# Designing a minibinder against a gamma carbonic anhydrase family protein

The target is a gamma carbonic anhydrase family protein from Bacillota.

Target sequence: MDKIILPYRGKSPTIDPTAFIAPSAAVIGDVTIGAGSSVWFGAVVRGDFQPITIGSNTNIQENATIHVMRDVPVEIGDSVLIGHNAVVHCSKIGGNTLIGMGSIVMGYSEIGENVVIGAGTFLPQHKKIPSNSLVFGSPAQIVRALRDDEIEALQAAAANYAELAAEYQKMIEELK

Starting binder sequence: GDEEEALVDLMLGFKSDPEKREELKDLARRYDPAGDFADVHFEILEGMDPDSPRDVAIIREQARAFLEFIRRQRRR

Modelled complex:
Amino acid sequence: MDKIILPYRGKSPTIDPTAFIAPSAAVIGDVTIGAGSSVWFGAVVRGDFQPITIGSNTNIQENATIHVMRDVPVEIGDSVLIGHNAVVHCSKIGGNTLIGMGSIVMGYSEIGENVVIGAGTFLPQHKKIPSNSLVFGSPAQIVRALRDDEIEALQAAAANYAELAAEYQKMIEELK
Amino acid sequence: GDEEEALVDLMLGFKSDPEKREELKDLARRYDPAGDFADVHFEILEGMDPDSPRDVAIIREQARAFLEFIRRQRRR
């Protein structure tokens, strides 16, 4: 099973050579993916109507979907974790942030740096989540500020995922 | 269901009960062997108050989401 990298209307993804795109993942259109980032099995990143910019050491885990609104680009920072089966339709996600597994983040919403969106969270359209927030619920509620050790755990998790991605990239290349 | 309540019990006891803490860690490692997502979740559980009705409700939401993920892995 091969990865799917497709242009849309003359715009092709720009993917750093160190980024890992898993077999069965799809990256379409005007998408930029930075160094050490990864797109895991079954995930879809579709930048057809607007650009999607993904920073460094960011992971988009299994079966997650990142798609644009028709009129606003998507900016995703460095060291972001996009959990399994998450749906990302927002405008901005700051660095060192976790989008918990199974969460839905709706359009025109902006999420700051050092944020945890808990598993299964539904974030409605047009919401602004300030940096350093812990967020849960359907609809989403800010529960408290993150502690320093929680912020450190996010950085460690992103770094560990980047290391895992490099290992997978090497292993898959060796099977050729 | 019974699986949801069992998982909630482990999460509520994570901070104060070493056996429940270790059992939850083993469960997470089994279904998320990459492991690093689980470490963030464990740090967040350290900040939860099992006597807070709000925090208990959040923990139930997290248990449901994780259980759905586990069940999805089983149906593959």
């Amino acid at each position: 099973m091969d990865k799917i990298i497709l242009p849309y209307r003359g715009k092709s993804p720009t993917i750093d050579p160190t980024a890992f795109i898993a077999p069965s993942a799809a990256v379409i259109g005007d998408v930029t993916i930075g160094a050490g980032s990864s797109v895991w099995f079954g995930a879809v990143v579709r930048g057809d109507f607007q650009p999607i910019t993904i920073g460094s050491n960011t992971n988009i885990q299994e079966n997650a979907t990142i798609h644009v609104m028709r009129d606003v680009p998507v900016e995703i920072g460095d060291s972001v974790l996009i959990g399994h089966n998450a749906v990302v339709h927002c405008s901005k996600i700051g660095g060192n942030t976790l989008i918990g597994m199974g969460s839905i983040v709706m359009g025109y919403s902006e999420i700051g740096e050092n944020v945890v969106i808990g598993a299964g969270t539904f974030l409605p359209q047009h919401k602004k989540i300030p940096s350093n927030s812990l967020v849960f619920g359907s609809p989403a509620q800010i529960v408290r500020a993150l502690r320093d050790d929680e912020i450190e755990a996010l950085q460690a998790a992103a770094a560990n995922y980047a290391e895992l991605a490099a290992e997978y990239q090497k292993m898959i290349e060796e099977l050729k | 269901g019974d699986e949801e309540e069992a998982l909630v019990d482990l999460m509520l006891g994570f901070k104060s009960d070493p056996e429940k803490r270790e059992e939850l860690k083993d469960l997470a490692r089994r279904y998320d062997p990459a492991g690093d997502f689980a470490d963030v979740h464990f740090e967040i559980l350290e900040g939860m108050d099992p006597d807070s009705p709000r925090d208990v409700a959040i923990i139930r939401e997290q248990a449901r989401a994780f259980l759905e993920f586990i069940r999805r892995q089983r149906r593959r």

All structures here, and all gains or losses in binding, are computational estimates rather than measurements.

## Mutant 1

The binder's Phe37, in helix 3, rests on the target's Leu98 and Met101. Its Gln62, in helix 4, lies against target Gly118, Ala119 and Phe136 and hydrogen-bonds to the Ala119 backbone. Which way does predicted binding move with leucine in place of Phe37 and asparagine in place of Gln62?

Prediction: Downward, so the starting design stays. No reliable bound arrangement emerges. Either smaller side chain may fall short of its partners.

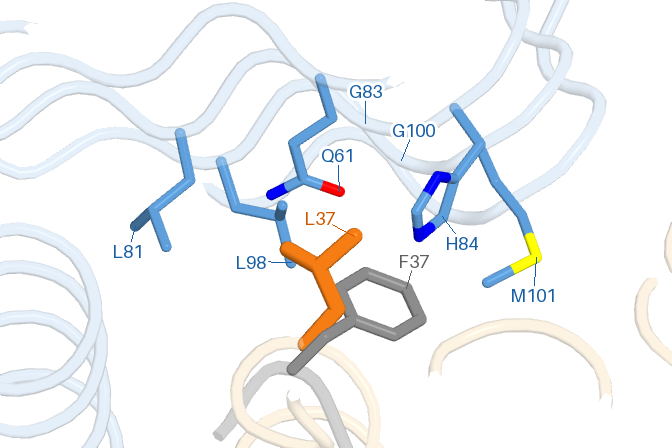
Leucine (new, orange) in place of Phe37 (old, gray), with target residues in blue, including His84, Leu98 and Met101. These views use one predicted model apiece and draw its polar contacts as dashes; some don't hold up in repeat predictions, and the text doesn't count them.

## Mutant 2

Binder Phe69, in helix 4, sits against the target's His84 and Met101. Is a mutant with tyrosine in place of Phe69 expected to outperform the starting design?

Prediction: Yes, and it becomes the best design so far. Tyrosine keeps both ring contacts. Binder Asp36 gains hydrogen bonds to target His84 and Tyr161, while some packing elsewhere is lost. The added hydroxyl may suit the partly polar surroundings of the histidine.

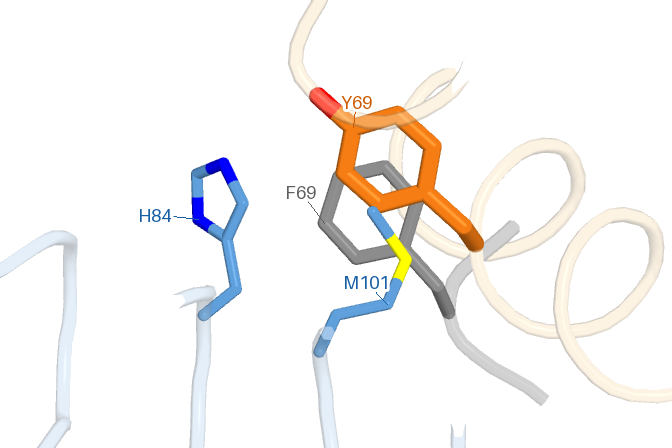
Tyrosine in place of Phe69, beside target His84 and Met101.

## Mutant 3

Binder Asp39 grazes the target's Ala153, Ala157 and Asn160, binder Glu61 grazes target Gly137, and binder Tyr69 meets target His84 and Met101. How do valine in place of Asp39, tyrosine in place of Glu61 and phenylalanine in place of Tyr69 affect the modelled bound state?

Prediction: It is greatly destabilised, with no dependable placement. Undoing the previous gain probably contributes, and a bulky ring at 61 may crowd the target's loop, but the effects cannot be separated.

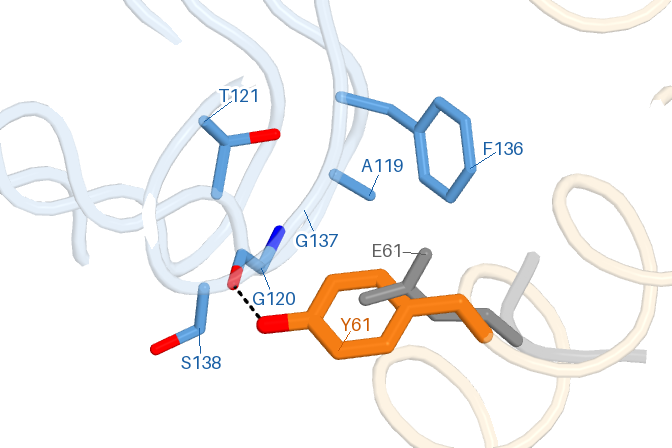
Tyrosine in place of Glu61, near target Ala119, Thr121, Phe136 and Gly137.

## Mutant 4

Binder Glu61, in helix 4, only just reaches the target's Gly137. What happens to predicted binding with glutamine in place of Glu61?

Prediction: It likely goes down. The new amide hydrogen-bonds to target Thr121 and the backbones of Ala119 and Gly137, and lies against Gly120. However, binder Asp36 loses its bonds to target His84 and Tyr161, so a local gain may be outweighed by a cost elsewhere.

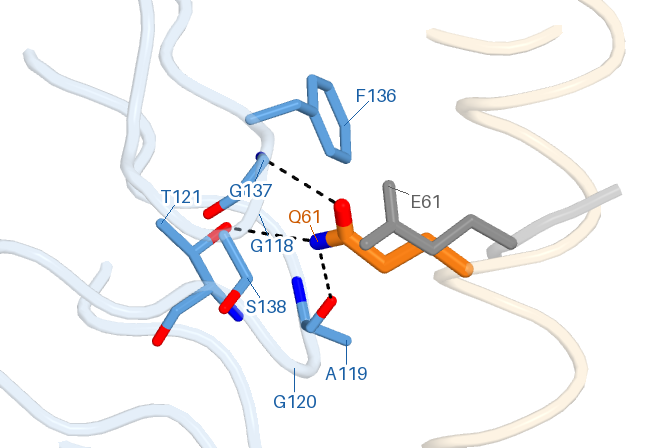
Glutamine in place of Glu61, with target Ala119, Gly120, Thr121 and Gly137.

## Mutant 5

In the best design so far, Phe37 leans on the target's Met101. How does tyrosine in place of Phe37 alter the computed interaction?

Prediction: It is diminished. The ring reaches target Leu98 as well as Met101, but binder Asp36 again loses its hydrogen bonds. A hydroxyl may be costly to bury against these nonpolar side chains.

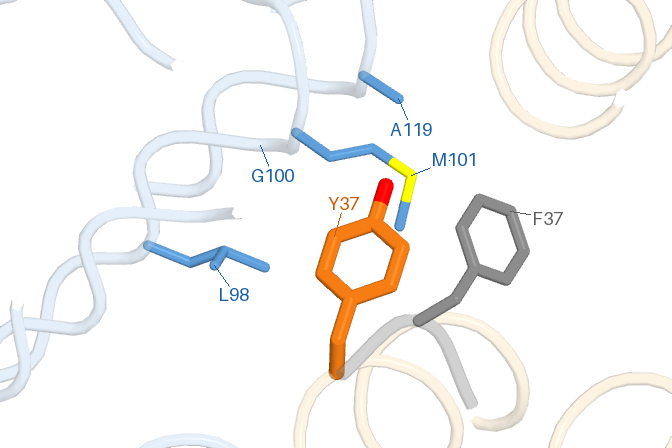
Tyrosine in place of Phe37, near target Leu98 and Met101.

## Mutant 6

In the binder's helix 4, Arg54 hydrogen-bonds to the backbone of target Val143, and Ala65 brushes target Ala119. Which way does predicted binding move with histidine in place of Arg54 and threonine in place of Ala65?

Prediction: Sharply downward. The binder cannot be placed with confidence. Histidine may lack arginine's reach, or branched threonine may fit poorly where alanine suited the helix.

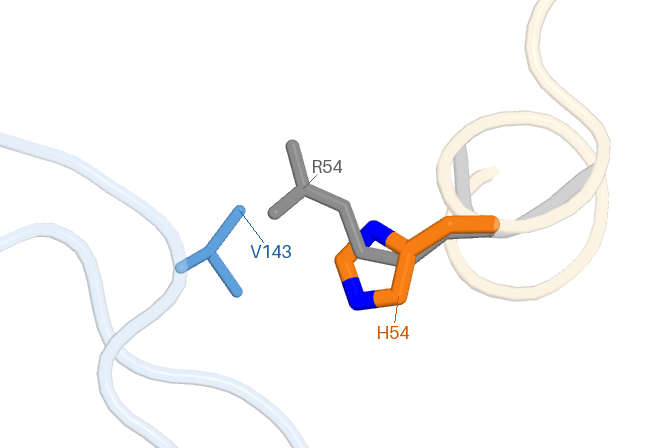
Histidine in place of Arg54, overlaid on the earlier design's pose beside target Val143.

## Mutant 7

Binder Arg72, in helix 4, makes glancing contact with the target's Asn85. Is a mutant with glutamine in place of Arg72 expected to outperform the best design so far?

Prediction: No, it underperforms. Glutamine hydrogen-bonds to that asparagine and some packing is gained elsewhere, but binder Asp36 gives up its bonds to target His84 and Tyr161. In this background the trade appears unfavorable.

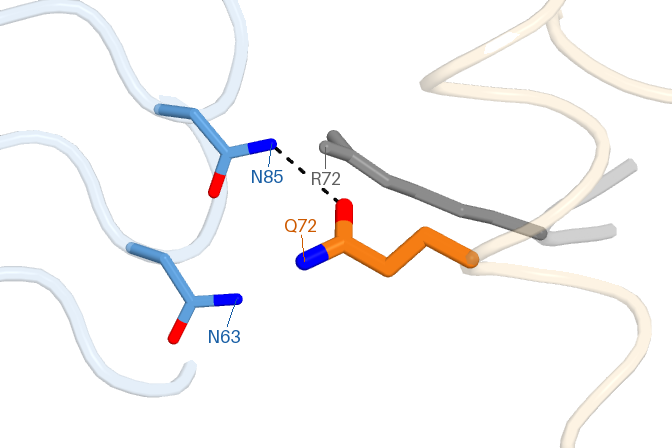
Glutamine in place of Arg72, near target Asn63 and Asn85.

## Mutant 8

In the binder's helix 3, Phe37 contacts target Met101, and Val40 nestles against target Leu98 and Leu154. How do methionine in place of Phe37 and alanine in place of Val40 affect the modelled bound state?

Prediction: It is strongly destabilised. The methionine merely skims target Tyr161, and the alanine meets target Ala153 instead of the leucines. Together they probably leave this hydrophobic patch poorly covered.

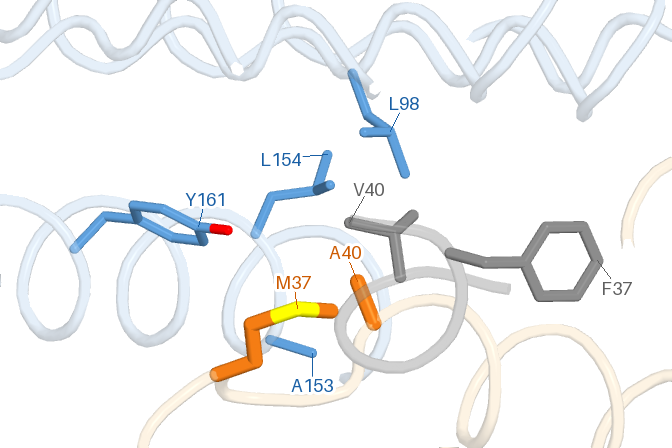
Methionine in place of Phe37 and alanine in place of Val40, with the old binder overlaid on the new pose near target Leu98, Ala153, Leu154 and Tyr161.

## Mutant 9

Binder Gln62 fits against the target's Ala119 and Phe136 and bonds to the Ala119 backbone. What happens to predicted binding with arginine in place of Gln62?

Prediction: It likely falls a long way. No convincing complex forms. A site that accommodates a neutral amide probably has trouble with a longer, charged side chain.

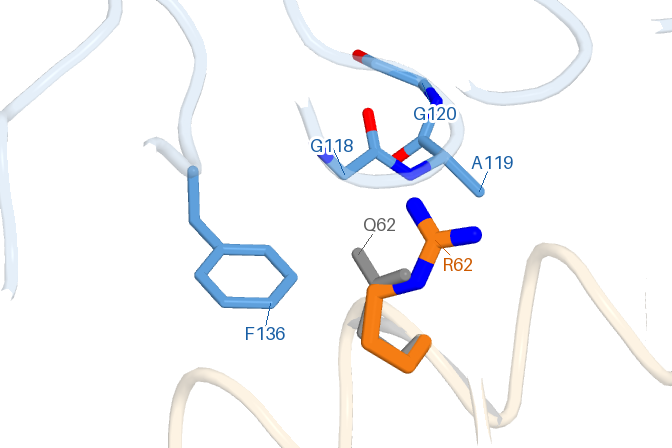
Arginine in place of Gln62, overlaid on the earlier design's pose near target Gly118, Ala119 and Phe136.

## Mutant 10

Binder Gln62 engages target Ala119 and Phe136, while binder Tyr69 covers target His84 and Met101. How do serine in place of Gln62 and leucine in place of Tyr69 alter the computed interaction?

Prediction: It is greatly diminished, and mutant 2 remains the best design so far. The binder's position becomes uncertain. Serine may be too short to reach the target backbone, and leucine lacks a flat aromatic face.

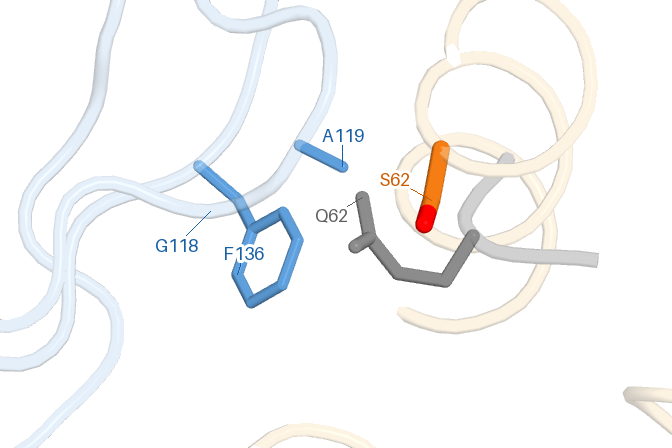
Serine in place of Gln62, with target Gly118, Ala119 and Phe136.

## Mutant 11

The binder's loop residue Asp36 hydrogen-bonds to target His84 and Tyr161, its His41 bonds to the target's Ala119 backbone, and its Glu61 grazes target Gly137. Which way does predicted binding move with glycine in place of Asp36, leucine in place of His41 and glutamine in place of Glu61?

Prediction: Upward, and all three changes carry forward. Gly36 only skims the target, and Leu41 makes no lasting contact. Gln61 bonds to target Thr121 and the Ala119 and Gly137 backbones, while binder Ala34 and Phe66 gain contact with target Tyr161 and Met101, respectively.

The same glutamine lost ground alone in mutant 4, so context matters. Perhaps removing His41 frees the target backbone for it, or glycine lets the binder's loop settle.

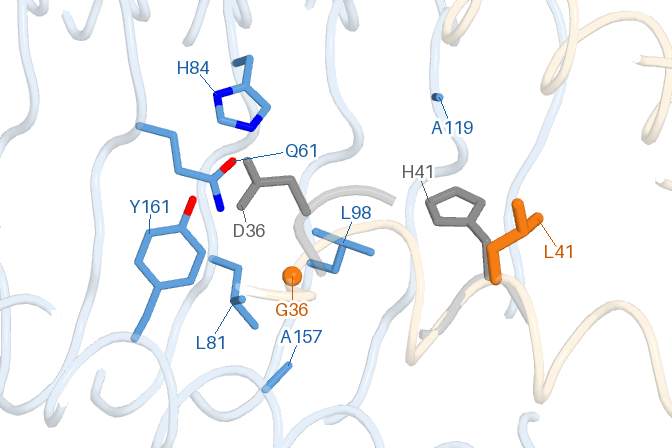
Glycine in place of Asp36 and leucine in place of His41, near target His84, Ala119 and Tyr161.

## Mutant 12

Binder Glu43, in helix 3, makes a backbone hydrogen bond with target Arg147 and touches Glu150 and Ala153, close to the target's like-charged Asp149. Binder Arg54 rests on target Val143. Is a mutant with aspartate in place of Glu43 and leucine in place of Arg54 expected to outperform the best design so far?

Prediction: No, it underperforms badly, with no trustworthy bound structure. Aspartate keeps a negative charge near an acidic patch and favors helices less, though losing the long arginine could also be responsible.

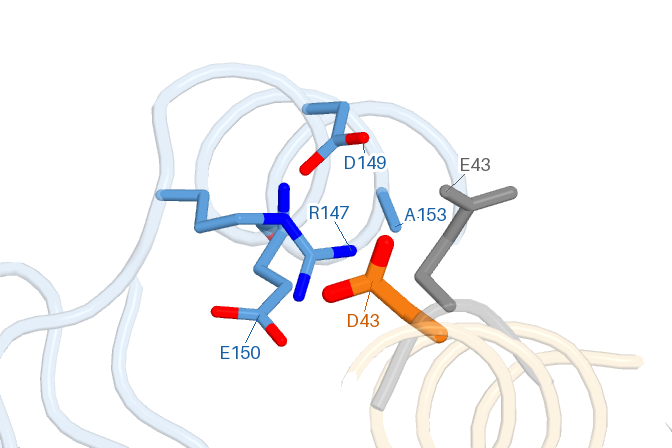
Aspartate in place of Glu43, overlaid on the earlier design's pose near target Arg147, Asp149 and Glu150.

## Mutant 13

The binder's Ala34 touches target Tyr161, its Glu43 meets target Arg147, Glu150 and Ala153, and its Gln62 meets target Gly118, Ala119 and Phe136. How do tyrosine in place of Ala34, glutamine in place of Glu43 and glutamate in place of Gln62 affect the modelled bound state?

Prediction: It is severely destabilised. Tyr34 finds no stable partner, while Gln43 and Glu62 preserve most earlier contacts. Burying a charge at 62 is a plausible cost, as is the lost contact at 34.

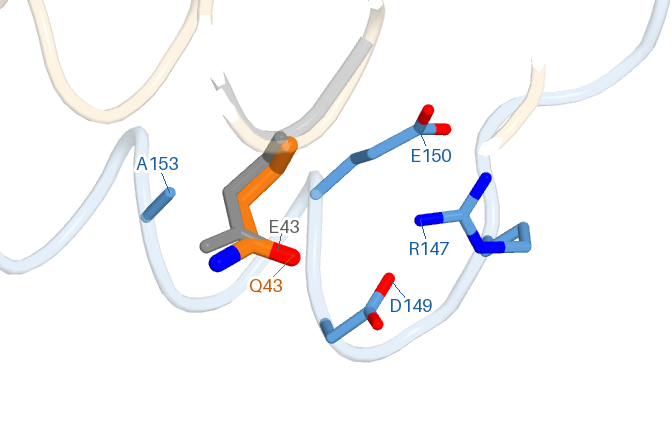
Glutamine in place of Glu43, with target Arg147, Asp149, Glu150 and Ala153.

## Mutant 14

The binder's Gly36 skims the target around Ala157 and Tyr161, its Phe37 covers target Met101 and Ala119, and its Gln62 bonds to that alanine's backbone. What happens to predicted binding with tyrosine in place of Gly36, threonine in place of Phe37 and asparagine in place of Gln62?

Prediction: It likely goes down. Tyr36 lies along target Ala157, Asn160, Tyr161 and Leu164. Thr37 touches target Leu98 and hydrogen-bonds to the target's Gln61. Asn62, however, loses the backbone bond. The new contacts apparently cannot make up for the shorter amide and the missing ring at 37.

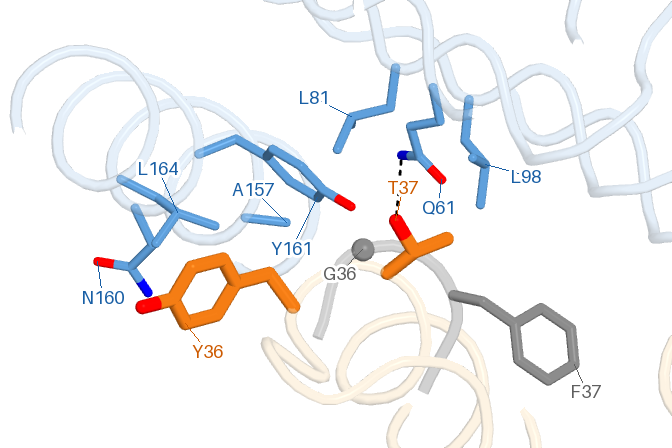
Tyrosine in place of Gly36 and threonine in place of Phe37, near target Gln61, Leu98, Tyr161 and Leu164.

## Mutant 15

Binder Lys25, in helix 2, has no persistent contact with the target. How does glutamate in place of Lys25 alter the computed interaction?

Prediction: It is enhanced, and the change is kept. Glutamate makes no steady contact either, so the interface contacts do not explain the gain.

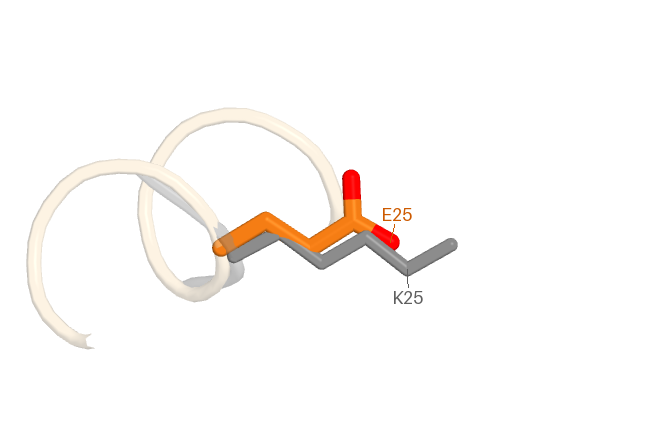
Glutamate in place of Lys25, with no target residue near enough to show.

## Mutant 16

Binder Glu43 still bonds to target Arg147 and touches Glu150 and Ala153, near the target's Asp149. Binder Arg72 now touches and hydrogen-bonds to target Asn85. Which way does predicted binding move with proline in place of Glu43 and glutamine in place of Arg72?

Prediction: Upward, and both changes carry forward. Pro43 retains the backbone bond with target Arg147, Gln72 bonds to target Asn85, and binder Val40 gains contact with target Val116. Proline may help by removing charge repulsion and restraining the backbone. Gln72 alone was unfavorable in an earlier background, but neither change is isolated here.

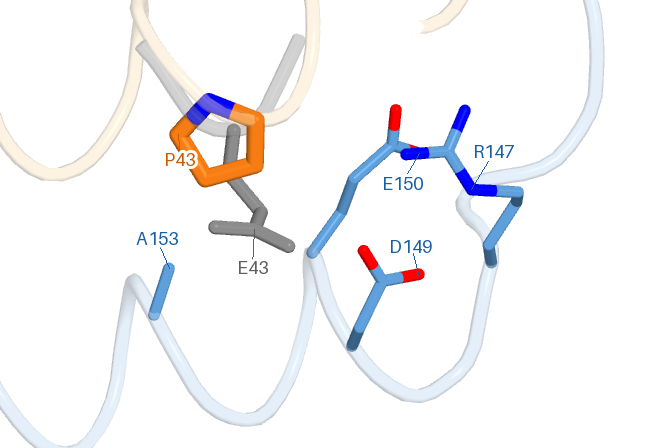
Proline in place of Glu43, near target Arg147, Asp149 and Glu150.

## Mutant 17

Binder Gln62 lies against target Gly118, Ala119 and Phe136, bonding to the Ala119 backbone, and binder Gln72 bonds to target Asn85. Is a mutant with aspartate in place of Gln62 and glutamate in place of Gln72 expected to outperform the best design so far?

Prediction: No, it underperforms by a wide margin. The hydrogen bonds survive, but Asp62 loses its packing against target Gly118 and Ala119. Carboxylates are harder to strip of water than amides, which may explain why keeping the bonds is not enough.

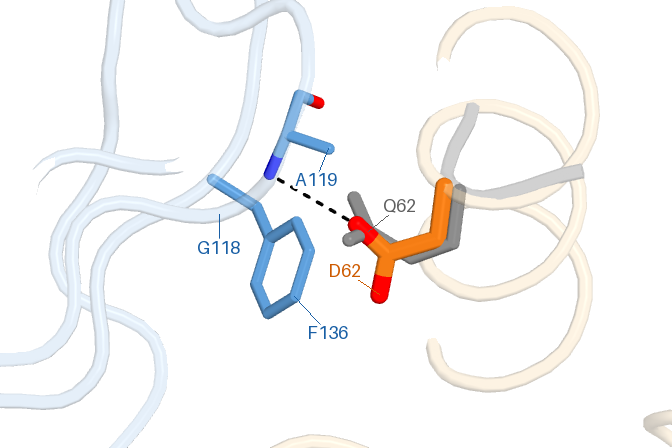
Aspartate in place of Gln62, with target Gly118, Ala119 and Phe136.

## What this target wants from a binder

Mutant 16 is the best design overall and is predicted to bind far better than the start. It carries Glu25, Gly36, Leu41, Pro43, Gln61, Tyr69 and Gln72.

Final sequence: GDEEEALVDLMLGFKSDPEKREELEDLARRYDPAGGFADVLFPILEGMDPDSPRDVAIIRQQARAFLEYIRQQRRR

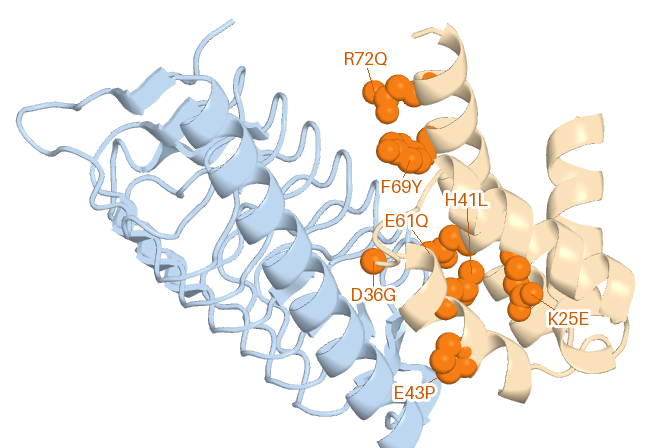
The final complex, with the target pale blue, the binder pale orange and side chains that differ from the start as orange spheres.

The predictions favor broad hydrophobic cover. Binder Phe37, Phe66 and Tyr69 surround target Met101, with the tyrosine also on target His84. Binder Val40 meets target Leu98, Val116 and Leu154, binder Ile44 meets target Leu134, and binder Ile58 meets target Phe136 and Val143. Small alanines at 34 and 65 fit against target Tyr161 and Ala119.

For hydrogen bonds, they favor neutral glutamines, above all binder Gln62 against the target's Ala119 backbone. Binder Gln61 is favored in company with Gly36 and Leu41, and Gln72 with Pro43, though neither helped when tried alone. Glutamate is preferred to lysine at 25, for no evident reason.

The predictions argue against a hydroxyl on the ring at 37, smaller side chains at 37 and 40 together, and charged or shorter residues at 62. Every mutant that replaces Gln62 fares worse, although only arginine is tested on its own.